Interviewer: The target is a bacterial SPOR domain-containing protein, and the binder is a nanobody.

Target sequence: MPDTSKIINGKKFMWDFVIYESKKEAQDLMQKFKDDGFEVELIEEENKYLLYTRRVVTEIVVEGEAPV

Starting nanobody: DVQLVESGGGLVQPGGSLRLSCAASGDILVILLMGWYRQAPGKQRELVATISLYGIAKYADSVKGRFTISRDNAKNTVYLQMNSLRPEDTAVYYCNAVVFTSPDYLGEYWGQGTLVTVSS

Here is the predicted structure of the unmutated complex.
């Protein structure tokens, strides 16, 4: 079973829970993720392809108390 | 947090159909995966079906061709259409979701279950 998360370039990425058997299919879904605001990395393991995703959220910075 | 609520279970005769629903609510950024598991009395819980954010479905061999999973991302809801039901499909069906609740946190959540009984 693939790792649920990986650290890639110092950031935590989470598996999308799909094992792609075709590189083309993985690349197509990778593009969908990117279009929807994810960072995504394609990893090839044992002739299978995995997408590790990270949701990029632009925070609105408001001056005030730090969150708890 | 995140709550999952199942509905649609009941009693049905062999060969019949049921449609299960599961709605997710709470602190949700994105639901990466939704799915259905089932547990019959005295048995281990088993995977029935999952569906990814973009609609890629996976099924247990025992339900392929009879069950169809789908999801409505706008409503954070997953469905399981169960056709050609058999007595061996009798179980409590649990909704499961894997959810980004913040950019760096992925949580797994379960519903309380809905009973499906297939009996003549």
């Amino acid at each position: 079973m693939p790792d649920t998360s990986k650290i890639i370039n110092g950031k935590k990425f989470m598996w999308d829970f799909v094992i792609y058997e075709s590189k083309k299919e993985a690349q197509d879904l990778m593009q969908k993720f990117k279009d929807d605001g994810f960072e995504v990395e394609l990893i090839e393991e044992e002739n299978k392809y995995l997408l590790y995703t990270r949701r990029v959220v632009t925070e609105i910075v408001v001056e005030g108390e730090a969150p708890v | 947090d995140v709550q999952l609520v199942e509905s649609g279970g009941g009693l049905v005769q062999p060969g019949g159909s049921l449609r299960l629903s599961c709605a997710a609510s709470g602190d949700i950024l994105v639901i990466l995966l939704m799915g259905w598991y089932r547990q019959a009395p005295g048995k281990q819980r088993e995977l029935v079906a999952t569906i990814s954010l973009y609609g890629i479905a996976k099924y247990a061999d025992s339900v392929k061709g009879r069950f169809t999973i789908s999801r409505d991302n706008a409503k954070n809801t997953v469905y399981l259409q169960m056709n050609s039901l058999r007595p061996e499909d009798t179980a409590v069906y649990y909704c499961n979701a894997v959810v980004f609740t913040s950019p760096d946190y992925l949580g797994e959540y379960w519903g309380q279950g809905t009973l499906v009984t297939v009996s003549s």

Designer: Every structure and every effect on binding here is computed by a prediction model, not measured.

Interviewer: The first step is L to D at position 32 of the nanobody, numbering sequentially along each chain. What happens?

Designer: Predicted affinity falls. L32, in CDR1, only grazes the target's W15, D16, F33 and T53, yet with aspartate there the model finds no convincing way to dock the binder. A negative charge probably sits poorly among aromatic rings and beside the target's own D16.

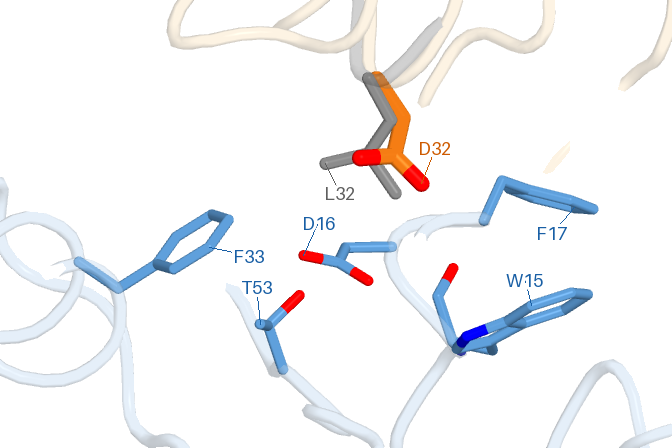
L to D at position 32, with the old side chain in gray, the new one in orange, and target residues including W15, D16 and F33 in blue. Only one of the repeated predictions is pictured each time, with dashes for its possible hydrogen bonds; the text counts only contacts that most of the models share.

Interviewer: What about Y to R at position 54, in CDR2?

Designer: It scores below the starting design. The tyrosine lies against the target's helical residues L29, K32, F33 and D36, and hydrogen-bonds to D36. Arginine could in principle pair with that aspartate, but no reliable pose emerges. I suspect a flexible, charged chain cannot replace a flat ring on this surface.

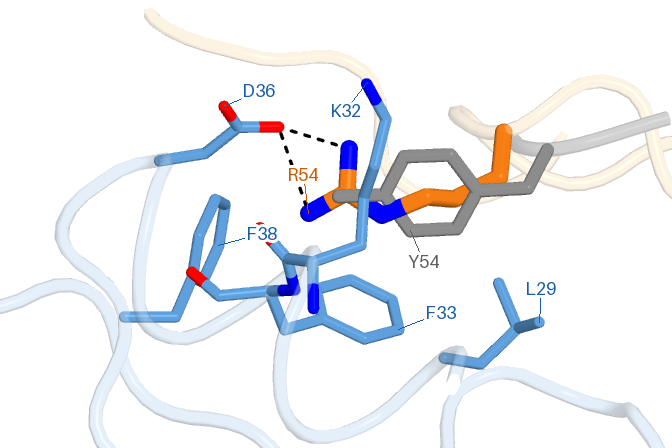
Y to R at position 54, with the target's L29, K32, F33, D36 and F38.

Interviewer: And I to W at position 56, in the same loop?

Designer: Predicted affinity is about the same, so the mutation is not kept. Isoleucine touches the target's V18, Y20 and L29, while tryptophan reaches V18, Y20 and E25. Elsewhere, the binder's L29 picks up the target's R55 and V57, and its F100 also meets R55. There seems to be room for a larger side chain, but no net benefit.

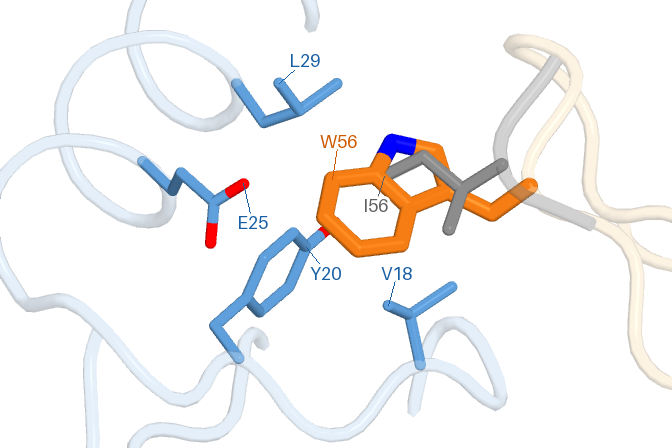
I to W at position 56, with the target's V18, Y20, E25 and L29.

Interviewer: The next step pairs L to A at position 32 with Y to S at position 54.

Designer: The modelled interface deteriorates, and the binder's placement becomes uncertain. Both side chains shrink, giving up leucine's light contacts and tyrosine's broad cover of the helix. Lost nonpolar surface is a plausible cause, though I cannot divide the blame between them.

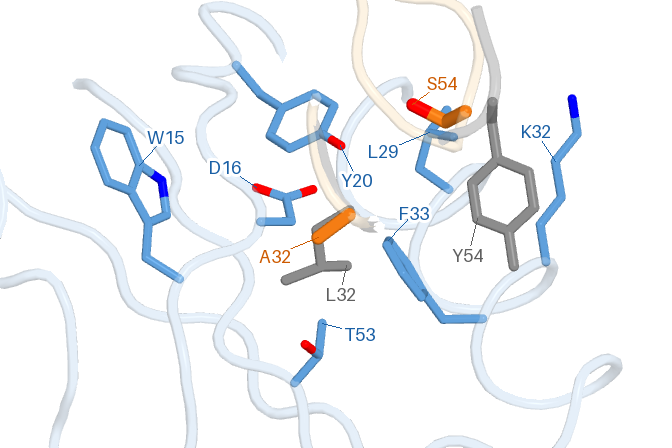
L to A at position 32 and Y to S at position 54, laid onto the earlier design's pose near the target's W15, D16, L29, K32 and F33.

Interviewer: How about Y to N at position 54 with D to E at position 104?

Designer: That variant is predicted to bind more weakly, again without a dependable pose. Asparagine can hydrogen-bond but has no ring to lay on the helix. D104, in CDR3, forms a salt bridge with the target's R54, and glutamate keeps the charge with a longer reach. The lost ring is the likelier culprit, but this pair does not isolate it.

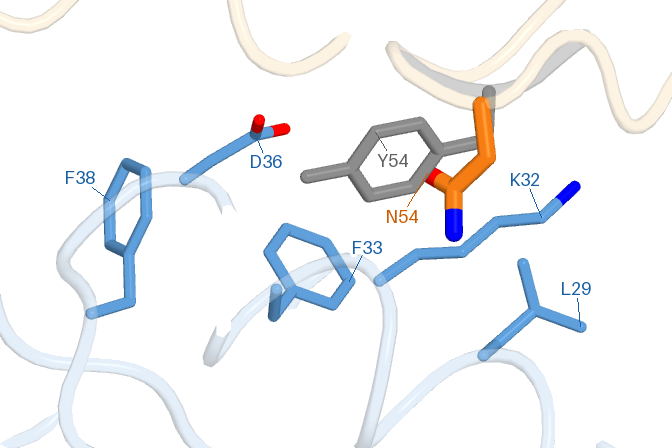
Y to N at position 54, beside the target's L29, K32, F33 and D36.

Interviewer: Now L to G at position 53 and L to H at position 106.

Designer: Predicted affinity is lower, and the model cannot settle on a complex. L53 in CDR2 rests on the target's F33 and F38, and L106 in CDR3 on its M14 and F17. Glycine removes one side chain and histidine makes the other more polar, so both hydrophobic patches may suffer.

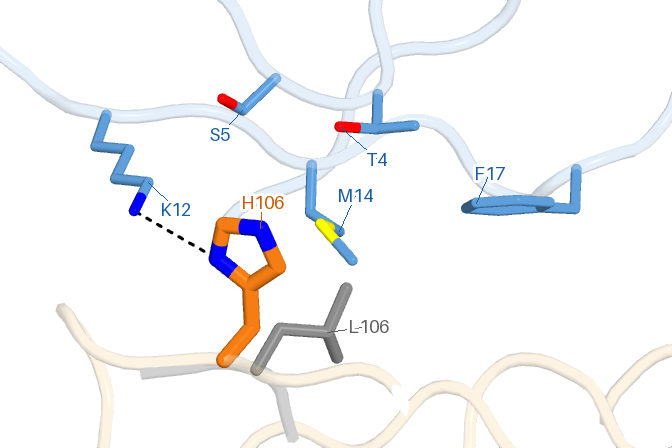
L to H at position 106, with target residues including K12, M14 and F17.

Interviewer: What comes of Y to V at position 54 with P to M at position 103?

Designer: The pair scores below the starting design, with no trustworthy docking. Valine is hydrophobic, but short and unable to hydrogen-bond to the target's D36. P103 touches the target's V57, and replacing its rigid ring may also loosen CDR3. Either could be responsible.

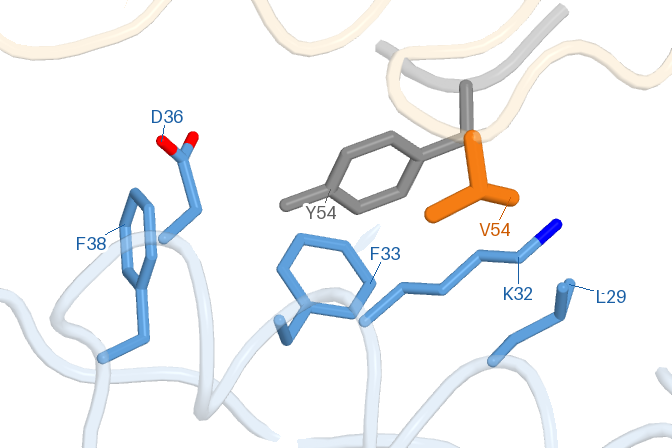
Y to V at position 54, with the target's L29, K32, F33, D36 and F38.

Interviewer: Next is V to H at position 98, in CDR3.

Designer: Predicted affinity rises sharply, and this becomes the current lead. Histidine packs against the target's F17, as valine does. The binder's L29 and F100 now reach the target's R55, and P103 forms a backbone-to-backbone hydrogen bond with it. The imidazole may suit F17's ring and help seat the loop. That is an inference, since the local partner is unchanged, and the same L29 and F100 contacts appear with W56 to no advantage.

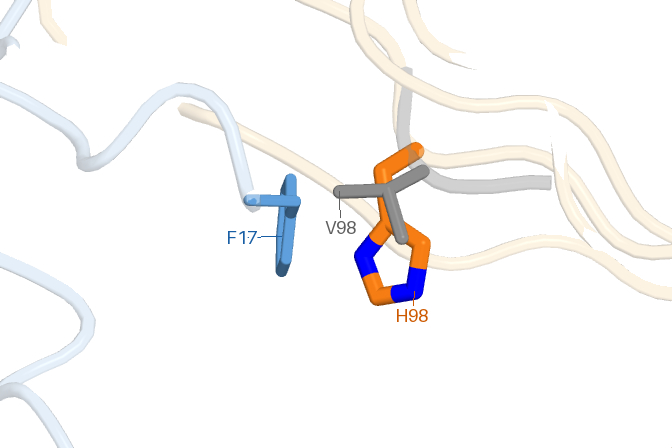
V to H at position 98, beside the target's F17.

Interviewer: On that background, what about L to Y at position 33 and D to R at position 104?

Designer: The modelled interface deteriorates badly, leaving no credible pose. L33, in CDR1, also leans on the target's F17, where tyrosine may be too bulky. D104 only brushes the target's K12 and R54 in the current lead, but arginine would bring a positive charge toward those basic residues. Crowding and repulsion are both plausible.

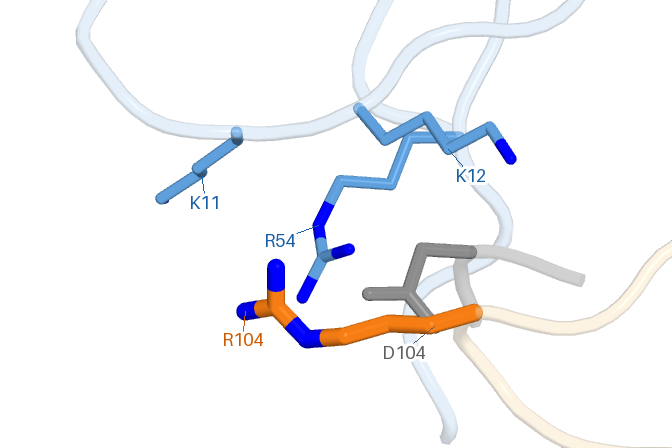
D to R at position 104, laid onto the earlier design's pose near the target's K11, K12 and R54.

Interviewer: Then I to P at position 31 with T to I at position 101?

Designer: This scores above the current lead, and both mutations are carried forward. Neither position, in CDR1 and CDR3 respectively, keeps a steady contact with the target before or after. Their neighbours gain, as F100 meets the target's R54 and D104 settles against its K12. A change in loop shape could explain that, but neither mutation can take the credit alone.

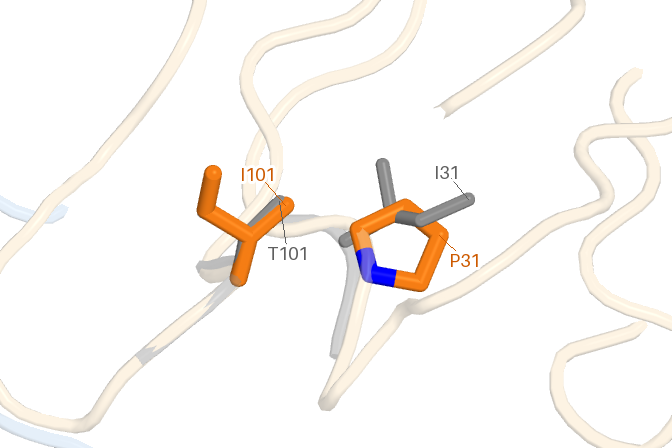
I to P at position 31 and T to I at position 101, with no target residue close enough to draw.

Interviewer: What does Y to F at position 54 do alongside P to R at position 103?

Designer: Predicted affinity falls. Phenylalanine still covers the target's L29, K32, F33 and D36, but without the hydroxyl, the hydrogen bonds to D36 and the K32 backbone are gone. R103 keeps the backbone bond to the target's R55, but leaves V57 and presses a like charge against the target's R54. That arginine gains a salt bridge with the binder's D104 and loses contact with F100. The surviving pose fits the idea that a ring matters at position 54, while the decline could come from either mutation.

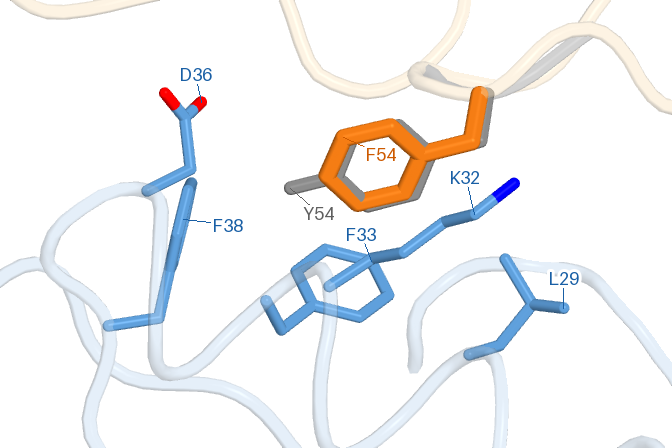
Y to F at position 54, with the target's L29, K32, F33, D36 and F38.

Interviewer: Suppose it is P to D at position 103, with L to K at position 106.

Designer: The result is predicted to bind more weakly than the current lead. D103 makes a salt bridge with the target's R54, but gives up proline's V57 contact and the backbone bond to R55. K106 has no lasting contact where leucine covers the target's M14 and F17, although the binder's Y105 moves onto M14. In CDR1, V30 loses the target's F38 and R55, and L32 loses D16. The new charge pair apparently cannot repay so much lost packing.

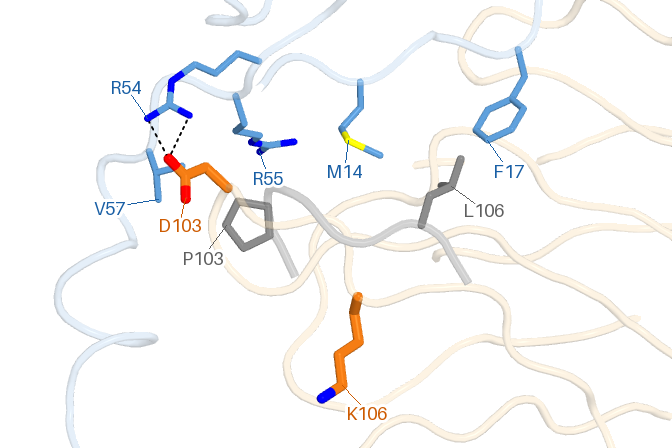
P to D at position 103 and L to K at position 106, with the target's M14, F17, R54, R55 and V57.

Interviewer: And M to F at position 34 with S to G at position 102?

Designer: The modelled interface improves, and the pair joins the current lead. Neither position, in CDR1 or CDR3, touches the target consistently in either form, but D104 regains its salt bridge with the target's R54. Glycine might let CDR3 turn more easily, or phenylalanine might firm up the nanobody's own packing. The contacts cannot tell these apart.

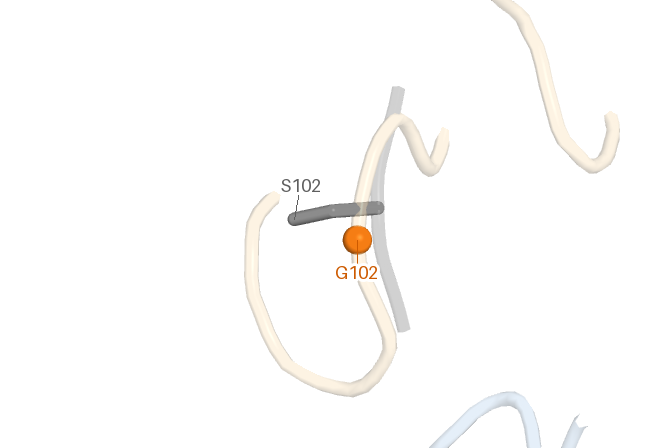
S to G at position 102, with no target residue near enough to be shown.

Interviewer: What about S to D at position 52 and F to N at position 100?

Designer: Predicted affinity is far lower, and the docking becomes unreliable. F100 spans the target's M14, F38, R54 and R55, which a small polar asparagine is unlikely to manage. S52, in CDR2, sits just within reach of the target's D16 and V18, so aspartate may add repulsion from D16.

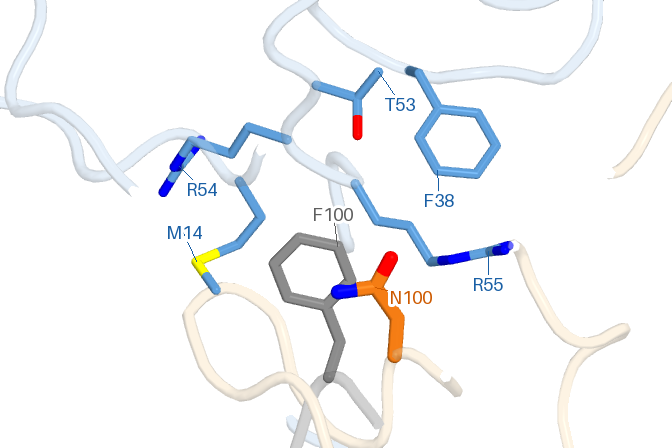
F to N at position 100, with the target's M14, F38, T53, R54 and R55.

Interviewer: How does L to R at position 29 fare with L to Y at position 106?

Designer: It scores far below the current lead. The binder's L29, in CDR1, lies on the target's R55 and V57, whereas arginine keeps only R55 and puts like charges together. Y106 holds the target's M14 but trades F17 for K12. The binder's V30 also loses F38, I56 loses Y20, and P103 loses its backbone bond to R55. Such scattered losses suggest that the whole binder shifts.

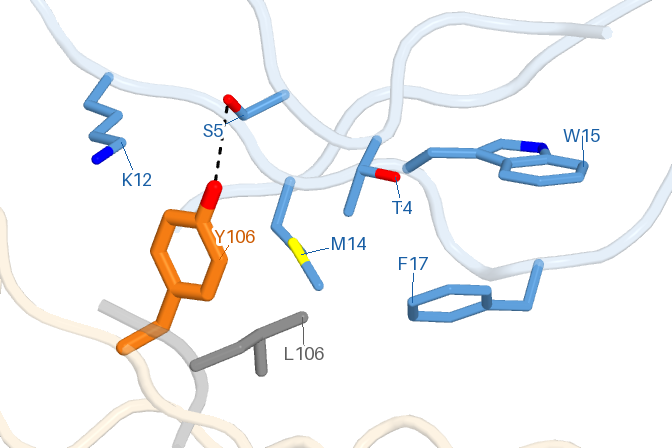
L to Y at position 106, with target residues including K12, M14 and F17.

Interviewer: And V to Y at position 30 with L to W at position 33?

Designer: Predicted affinity falls steeply, with no well-defined complex. V30 fits against the target's F38 and L33 against its F17, and large rings probably overfill these spots. Both variants that enlarge position 33 fare badly, though each carries another mutation.

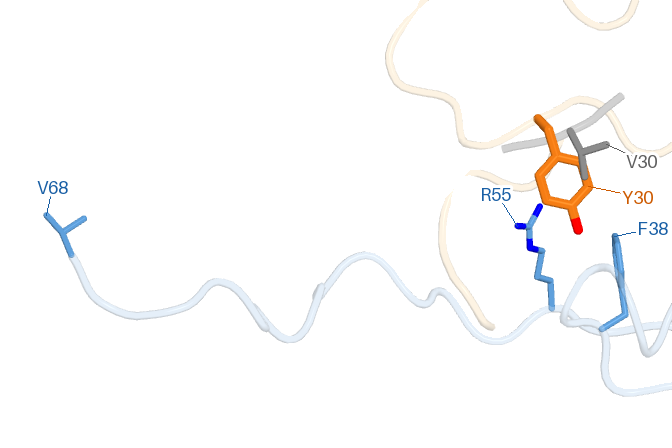
V to Y at position 30, with the target's F38, R55 and V68.

Interviewer: Which design is best overall?

Designer: The one combining H98, P31, I101, F34 and G102. Its predicted affinity is far higher than the starting design's, and its interface is modelled with confidence.

Final nanobody: DVQLVESGGGLVQPGGSLRLSCAASGDILVPLLFGWYRQAPGKQRELVATISLYGIAKYADSVKGRFTISRDNAKNTVYLQMNSLRPEDTAVYYCNAHVFIGPDYLGEYWGQGTLVTVSS

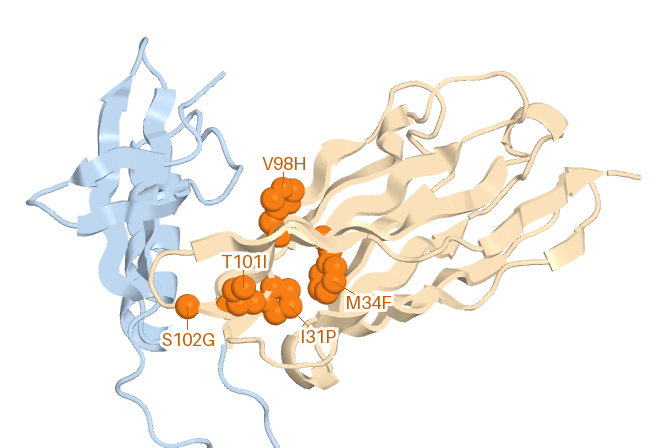
The whole final complex, with the target in pale blue, the binder in pale orange, and side chains that differ from the start as orange spheres.

Interviewer: So what does this target want from a binder?

Designer: The predictions favor a tyrosine at binder position 54, with its ring on the target's helix and its hydroxyl available to D36. Around the target's F17 they favor histidine at 98, the clearest single gain, and leucines at 32, 33 and 106. F100 bridges the target's M14, F38, R54 and R55, while the binder's L29, V30, L53 and I56 supply moderately sized hydrophobic contacts, with room for more bulk at 56. Proline at 103 offers a backbone bond to the target's R55, and aspartate at 104 complements its K12 and R54. Loop positions outside the contact surface also appear worth varying.

Mostly on the evidence of paired mutations, the predictions argue against positive charges facing the target's K12, R54 and R55, acids near its D16, large rings at binder positions 30 and 33, and small or polar replacements for the side chains at 53, 54, 100 and 106.